# Shaping a nanobody against holo-[acyl-carrier-protein] synthase

The starting design is a 120-residue nanobody that sits with all three CDR loops against its target, holo-[acyl-carrier-protein] synthase. CDR1 meets a pair of arginines, CDR2 covers a largely hydrophobic helical surface, and CDR3 runs along a target loop. All structures and binding effects here are presumably reasonable estimates from a structure prediction model, not measurements.

Target sequence: MICGVGIDIIELNRMEALIERNERFIERILTENEQRKFQRLSANRKVEYIAGRFAAKEAFAKAVGTGIGKVSFKDIEIINNDYGAPNMKVKGYNDNVIHLSISHSKTYAVANVVLETRE

Starting design: EVQLVESGGGVVQPGRSLRLSCAASGFTISDDILHWVRQAPGKGLEWIGQIWFLGYTHYNPSLKSLVTISRDDSTNTLYLQMNSLRAEDTAIYYCARQNSLVPTVYFDYWGKGTLVTVSS

In silico complex, binder last:
Amino acid sequence: MICGVGIDIIELNRMEALIERNERFIERILTENEQRKFQRLSANRKVEYIAGRFAAKEAFAKAVGTGIGKVSFKDIEIINNDYGAPNMKVKGYNDNVIHLSISHSKTYAVANVVLETRE
Amino acid sequence: EVQLVESGGGVVQPGRSLRLSCAASGFTISDDILHWVRQAPGKGLEWIGQIWFLGYTHYNPSLKSLVTISRDDSTNTLYLQMNSLRAEDTAIYYCARQNSLVPTVYFDYWGKGTLVTVSS
């Protein structure tokens, strides 16, 4: 049963400016595993990556609908599966199925999250 | 030194509105995640809502229609607008900063609180 839906969109240039002025932003948003992937990306792919991950985590927050006051950005991890599709895992949501899609253009990143109960 | 100072509390009549302020120092408010939390007499803490990077807000669903969180980056101040106040809104109201560098939501700094009493 679907119990939440969230979508978020962010301009890549706004994200690029944010990471330039706030050195610890990456550390605040990404898990250790996500940071390791981030460090290996080219400059253009870095901005795209962080924008997509931020949009995904915000979309999750919207899908929960109760505020995620007990879940930090560091509790949300997005790792690509063997087919290259992003998969979201969230601490405390093991009883949910989380569907994630991330897309981008050269100007925007967008993420959609559908949250289901396992029933 | 990180400090959070709430103000704007007091005695108000039911049905009125009130705006609380939280003046922040020692950090830039737009770089962190901030929350409003309240505690009614004899009750536990109740989460009101939060404001994230870029101004994204999230609210306790039971309070969402009654409250609005905003901030003014030029004065480094967080606000809580409360509308249609009821007796059950009587509480000490706190602002708190989330430690965004660790897993699990954990508040590393709190204000001293400001008392709001809704009474006829």

Numbering runs sequentially along each chain, without an antibody scheme. All mutations are in the binder.

## 1. p.Asp31His and p.Trp52Lys

Binder Asp31 forms a salt bridge with target Arg21 and hydrogen bonds with target Asn22 and Arg28, while binder Trp52 rests against target Glu58, Ala61, Ile68 and Phe73. What happens with histidine and lysine in their places?

Predicted affinity falls sharply, and no reliable pose emerges. Losing an acid and adding positive charge to a mostly nonpolar patch could both contribute.

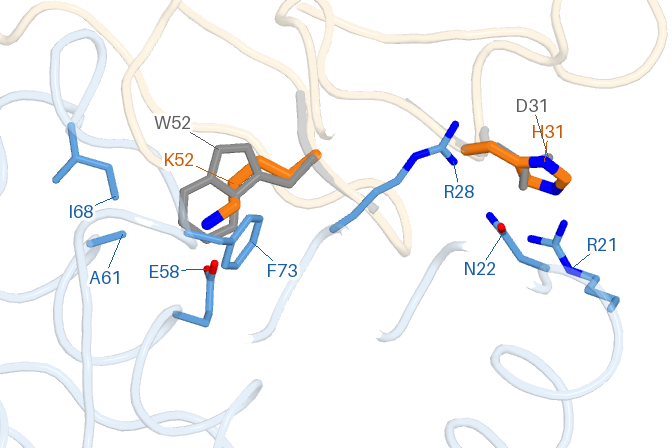
Mutations p.Asp31His and p.Trp52Lys are laid onto the earlier pose, old side chains gray and new ones orange, with target Arg21, Asn22, Glu58 and Phe73 among the blue residues. Only one of the repeated predictions is pictured each time, with dashes for its possible hydrogen bonds; the text follows the consensus of the predictions, so the two can differ.

## 2. p.Asp31Leu and p.Val105Asp

Binder Asp31 pairs with target Arg21, and Val105 in CDR3 lies against target Gly69, Lys70 and Val71. How does making the first nonpolar and the second acidic play out?

The variant is far inferior by the score and cannot be placed confidently. Leucine cannot keep the salt bridge, and aspartate may be costly to bury against the loop.

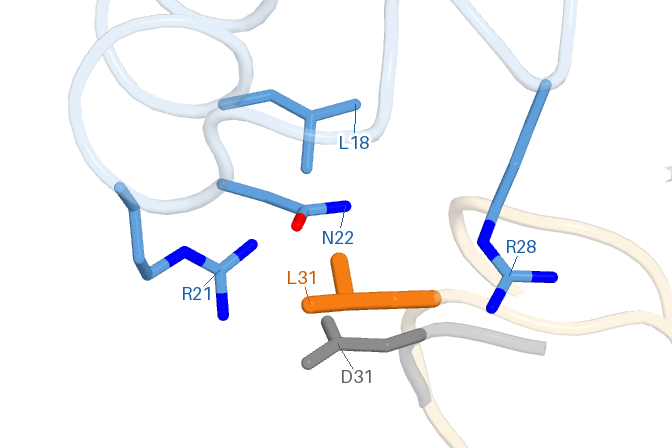
Mutation p.Asp31Leu appears with target Leu18, Arg21, Asn22 and Arg28.

## 3. p.Val102Thr

Val102 in CDR3 makes a backbone hydrogen bond to target Ser72. What does the similarly shaped threonine do?

It brings a large predicted loss, with no dependable pose. The contacts do not explain this, since threonine offers the same backbone groups.

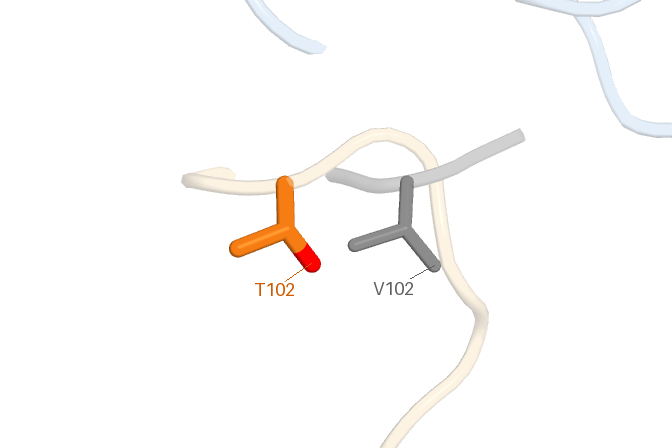
Mutation p.Val102Thr is shown with no target residue near enough to draw.

## 4. p.Asp32Tyr and p.Pro103Leu

Binder Asp32 forms a salt bridge with target Arg28, and binder Pro103 touches target Lys74. How do the bulkier tyrosine and leucine fare?

Predicted affinity falls steeply, leaving the pose uncertain. The missing charge pair, a more flexible CDR3, or both may be responsible.

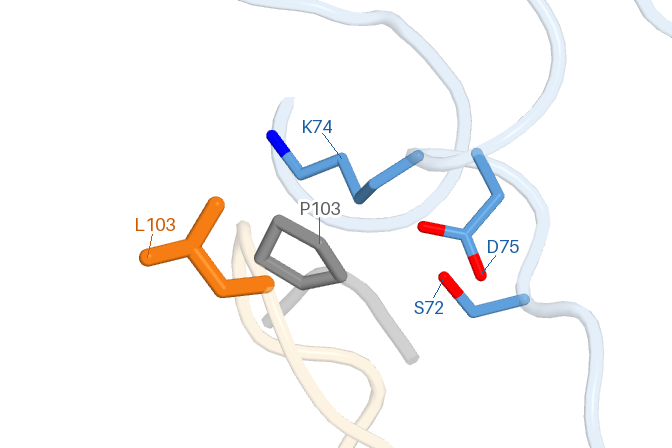
Mutation p.Pro103Leu is drawn beside target Ser72, Lys74 and Asp75.

## 5. p.Leu54Ile and p.Ser100Trp

Leu54 in CDR2 nestles against target Leu18 and Phe54, and Ser100 in CDR3 meets target Arg28. What follows from isoleucine at the first site and tryptophan at the second?

A large predicted loss follows, without a trustworthy pose. Tryptophan may crowd the arginine, though isoleucine's different branching could also disturb the fit.

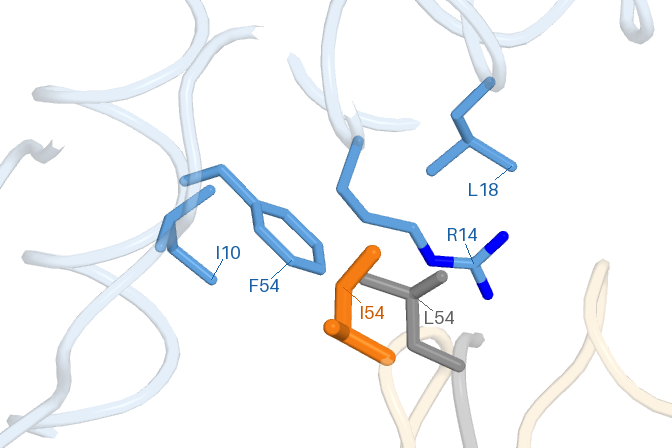
Mutation p.Leu54Ile appears with target Ile10, Arg14, Leu18 and Phe54.

## 6. p.Val102Tyr

Binder Val102 holds target Ser72 through a backbone hydrogen bond. How does an aromatic side chain do here?

It is inferior by the score to the best design so far, though less so than threonine. The pose is again unreliable; one possibility is that this side chain influences the loop's shape.

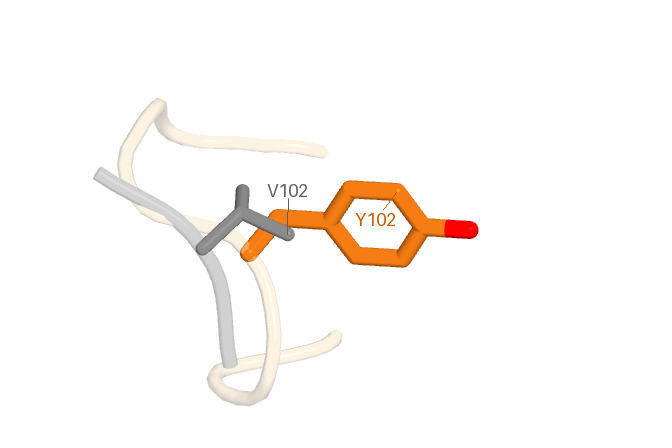
Mutation p.Val102Tyr is shown with no target residue within drawing range.

## 7. p.Ser30Glu and p.Asp32Glu

In CDR1, Ser30 only grazes target Arg21, while Asp32 pairs with target Arg28. What does glutamate at both positions do?

Predicted affinity rises, and both mutations carry forward. Binder Glu30 adds a salt bridge to target Arg21, Glu32 keeps the one to target Arg28, and Leu54 gains a backbone hydrogen bond to target Arg14. Longer acidic side chains plausibly suit this basic patch, although neither mutation is tested alone.

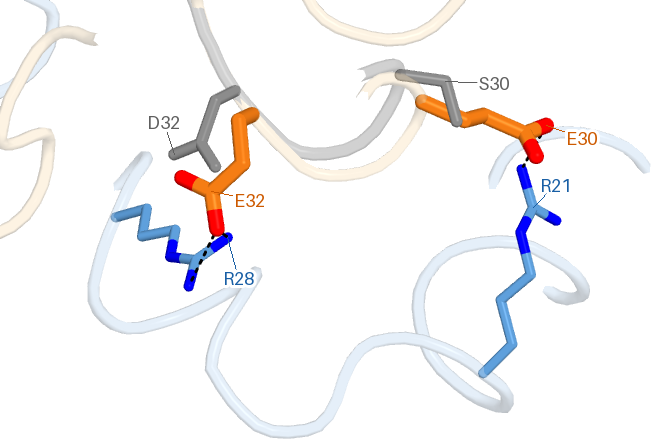
Mutations p.Ser30Glu and p.Asp32Glu appear with target Arg21 and Arg28.

## 8. p.Phe53Tyr

Phe53 in CDR2 sits among target Phe25, Arg28, Ile29, Phe54 and Phe73. What comes of adding a hydroxyl to its ring?

The result is a large predicted loss, with no convincing placement. A hydroxyl can be awkward among nonpolar groups, but the contacts do not establish a cause in this sequence.

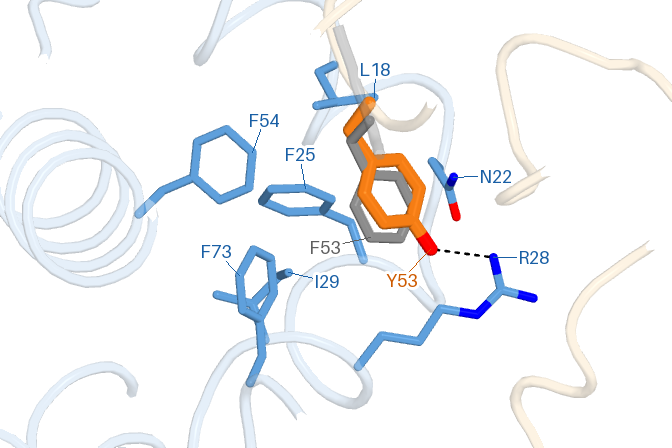
Mutation p.Phe53Tyr is drawn among target Phe25, Arg28, Ile29, Phe54 and Phe73.

## 9. p.Phe53Tyr and p.Thr104Gly

Binder Phe53 occupies that same hydrophobic patch. Thr104 in CDR3 makes backbone hydrogen bonds to target Ser72 and Asp75, plus a hydrogen bond to target Lys91. What if the tyrosine arrives together with glycine here?

The pair is superior by the score and joins the best design so far. Binder Tyr53 keeps the four hydrophobic partners but not target Arg28. Binder Gly104 retains only the backbone bonds, and Pro103 loosens from target Lys74. Since tyrosine alone fares badly, glycine may give the interface freedom to accommodate it.

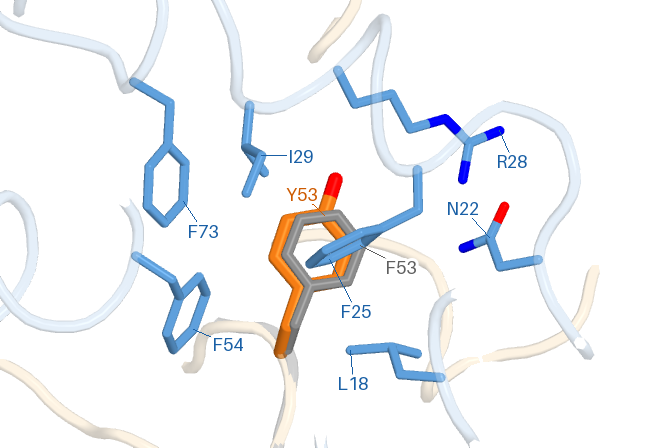
Mutation p.Phe53Tyr appears with target Phe25, Ile29, Phe54 and Phe73.

## 10. p.Tyr56Arg and p.Gly104Ala

Tyr56 in CDR2 hydrogen bonds to target Asp8 and leans on target Phe54 and Glu58, while binder Gly104 bonds to target Ser72 and Asp75. How do arginine and alanine compare?

Predicted affinity falls a long way. Binder Arg56 gains a salt bridge to target Asp8 and a bond to the backbone of target Ile9, but leaves target Phe54 and approaches the positive target residues Arg14 and Lys62. Binder Ala104 loses the bond to target Ser72, while Val102 gains one. Repulsion and lost packing may outweigh the new bridge, and alanine may contribute.

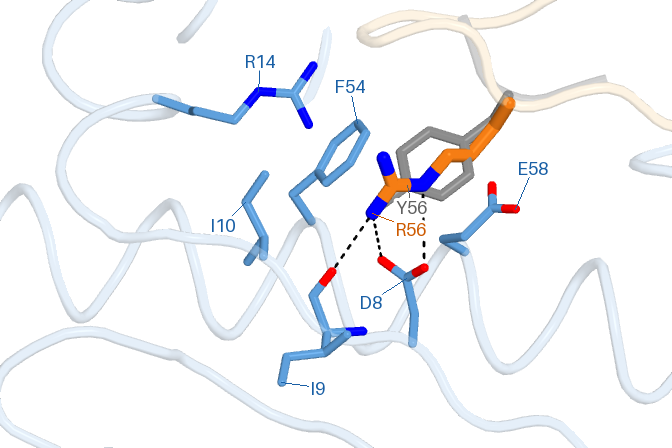
Mutation p.Tyr56Arg is shown with target Asp8, Ile9, Arg14, Phe54 and Glu58.

## 11. p.Leu101His and p.Pro103Leu

In CDR3, Leu101 lies across target Arg24, Glu27 and Arg28, while Pro103 skims target Ser72, Lys74 and Asp75. What do histidine and leucine bring?

They bring a large predicted loss and an unresolved pose. Histidine may cover the nonpolar stems of those charged residues less well, or the loop may need proline's rigidity.

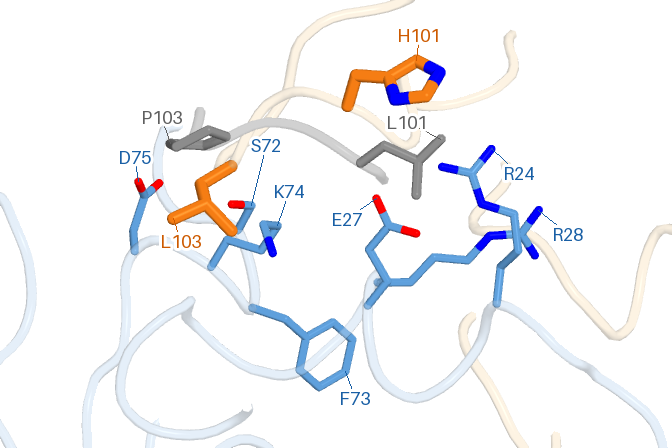
Mutations p.Leu101His and p.Pro103Leu are laid onto the earlier pose near target Arg24, Glu27, Arg28 and Lys74.

## 12. p.Tyr56Gln and p.Ser100Asp

Binder Tyr56 engages target Asp8, Phe54 and Glu58, and binder Ser100 touches target Arg28. What is the effect of glutamine and aspartate?

By the score, this variant is far inferior. Binder Asp100 forms a salt bridge with target Arg28, and binder Trp52 and Tyr53 gain packing, but Gln56 loses target Asp8. As in step 10, a new charge pair may not make up for the missing tyrosine, though the mutations cannot be separated.

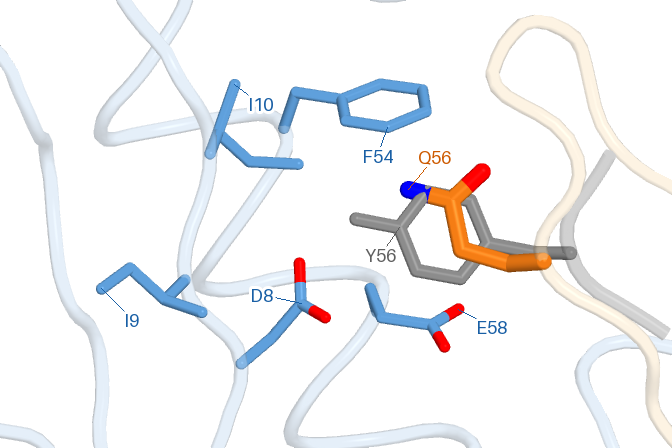
Mutation p.Tyr56Gln appears with target Asp8, Phe54 and Glu58.

## 13. p.Val102Pro and p.Pro103Ser

Binder Val102 and Pro103 now only brush the target around Ser72 and Lys74. What if proline moves one place earlier, with serine after it?

Predicted affinity falls heavily, and the placement is doubtful. With so little direct contact to lose, an altered CDR3 shape is a plausible cause.

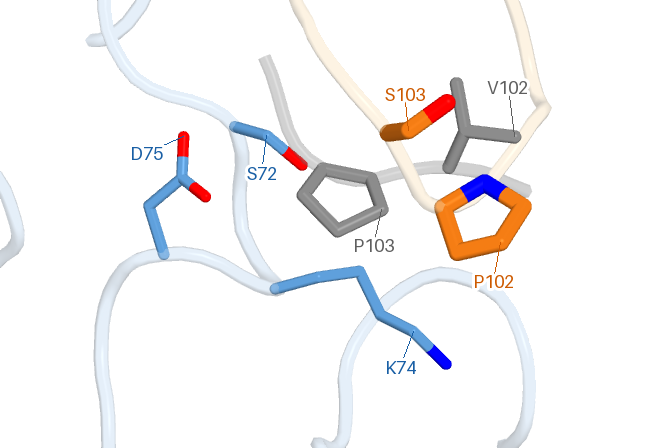
Mutations p.Val102Pro and p.Pro103Ser are drawn with target Ser72, Lys74 and Asp75.

## 14. p.Ile29Leu and p.Gln50Asn

The binder's Ile29, in CDR1, has no lasting target contact, and Gln50 in CDR2 just reaches target Ile68. How do these conservative replacements fare?

They give a predicted loss. Binder Leu29 still lacks a steady partner, and Asn50 grazes target Gly69 instead. These faint contacts leave the result unexplained.

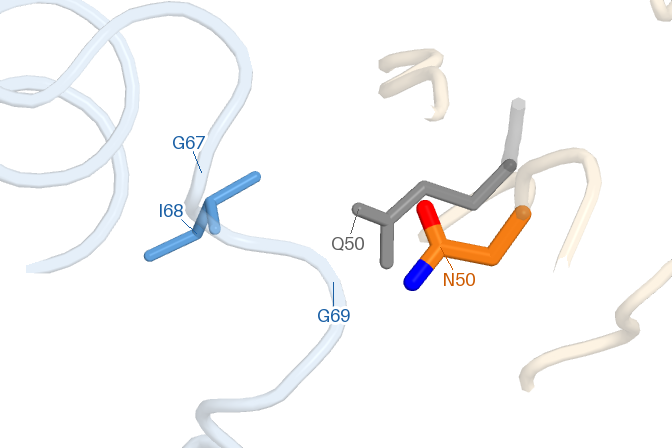
Mutation p.Gln50Asn appears beside target Gly67, Ile68 and Gly69.

## 15. p.Val102Pro

Binder Val102 lightly touches target Ser72 and Lys74. What does proline do when the neighboring binder Pro103 stays?

The predicted loss is large, with no credible pose. This mutation could therefore account for step 13 by itself, perhaps by constraining the backbone and removing its amide hydrogen.

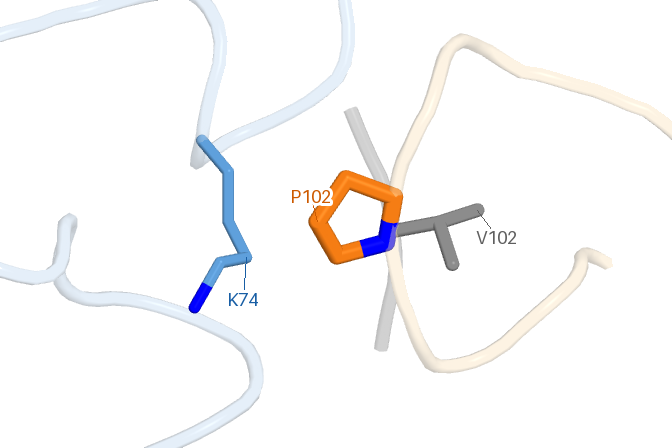
Mutation p.Val102Pro is shown with target Lys74.

## 16. p.Trp52Met

Trp52 in CDR2 spreads over target Lys57, Glu58, Ala61, Ile68 and Phe73. What happens with the slimmer methionine?

There is a predicted gain, and the mutation is kept. Binder Met52 contacts only target Phe73, while binder His58 newly meets target Gly67. A flexible nonpolar chain may let its neighbors settle more comfortably, although the contacts alone do not explain the gain.

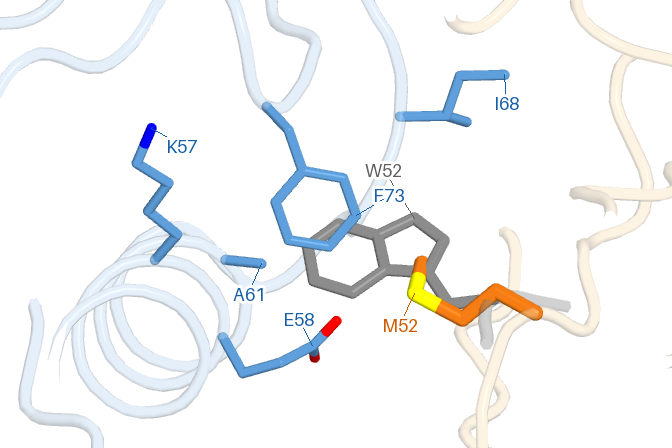
Mutation p.Trp52Met appears with target Lys57, Glu58, Ala61, Ile68 and Phe73.

## What this target wants from a binder

The overall best design carries p.Ser30Glu, p.Asp32Glu, p.Trp52Met, p.Phe53Tyr and p.Thr104Gly. It is far superior to the start by the score, and its predicted interface is moderately confident.

Final design: EVQLVESGGGVVQPGRSLRLSCAASGFTIEDEILHWVRQAPGKGLEWIGQIMYLGYTHYNPSLKSLVTISRDDSTNTLYLQMNSLRAEDTAIYYCARQNSLVPGVYFDYWGKGTLVTVSS

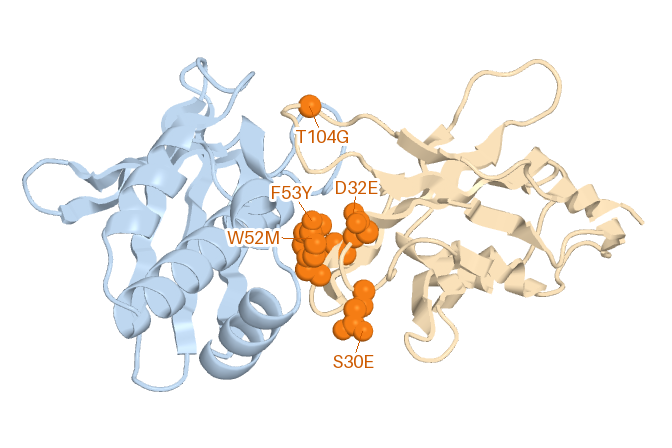
The final complex shows the target in pale blue and the binder in pale orange, with side chains that differ from the start as orange spheres.

The predictions favor acidic residues at binder positions 30 to 32, facing target Arg21 and Arg28. In CDR2, they favor hydrophobic packing from Met52, Tyr53 and Leu54, with Tyr56 and His58 hydrogen bonding to target Asp8 and Glu58. Binder Tyr53 is favored only alongside Gly104, whose backbone bonds to target Ser72 and Asp75. Nonpolar binder Leu101 covers target Arg24, Glu27 and Arg28, while binder Trp47, Val105 and Phe107 gather around target Ile68.

The predictions also favor keeping binder Val102, where every replacement tried is inferior. On the weaker evidence of paired mutations, they argue against removing the CDR1 acids, replacing binder Tyr56 or Pro103, or putting charge at positions 52 and 105. Extra contacts, even salt bridges, do not guarantee a predicted gain.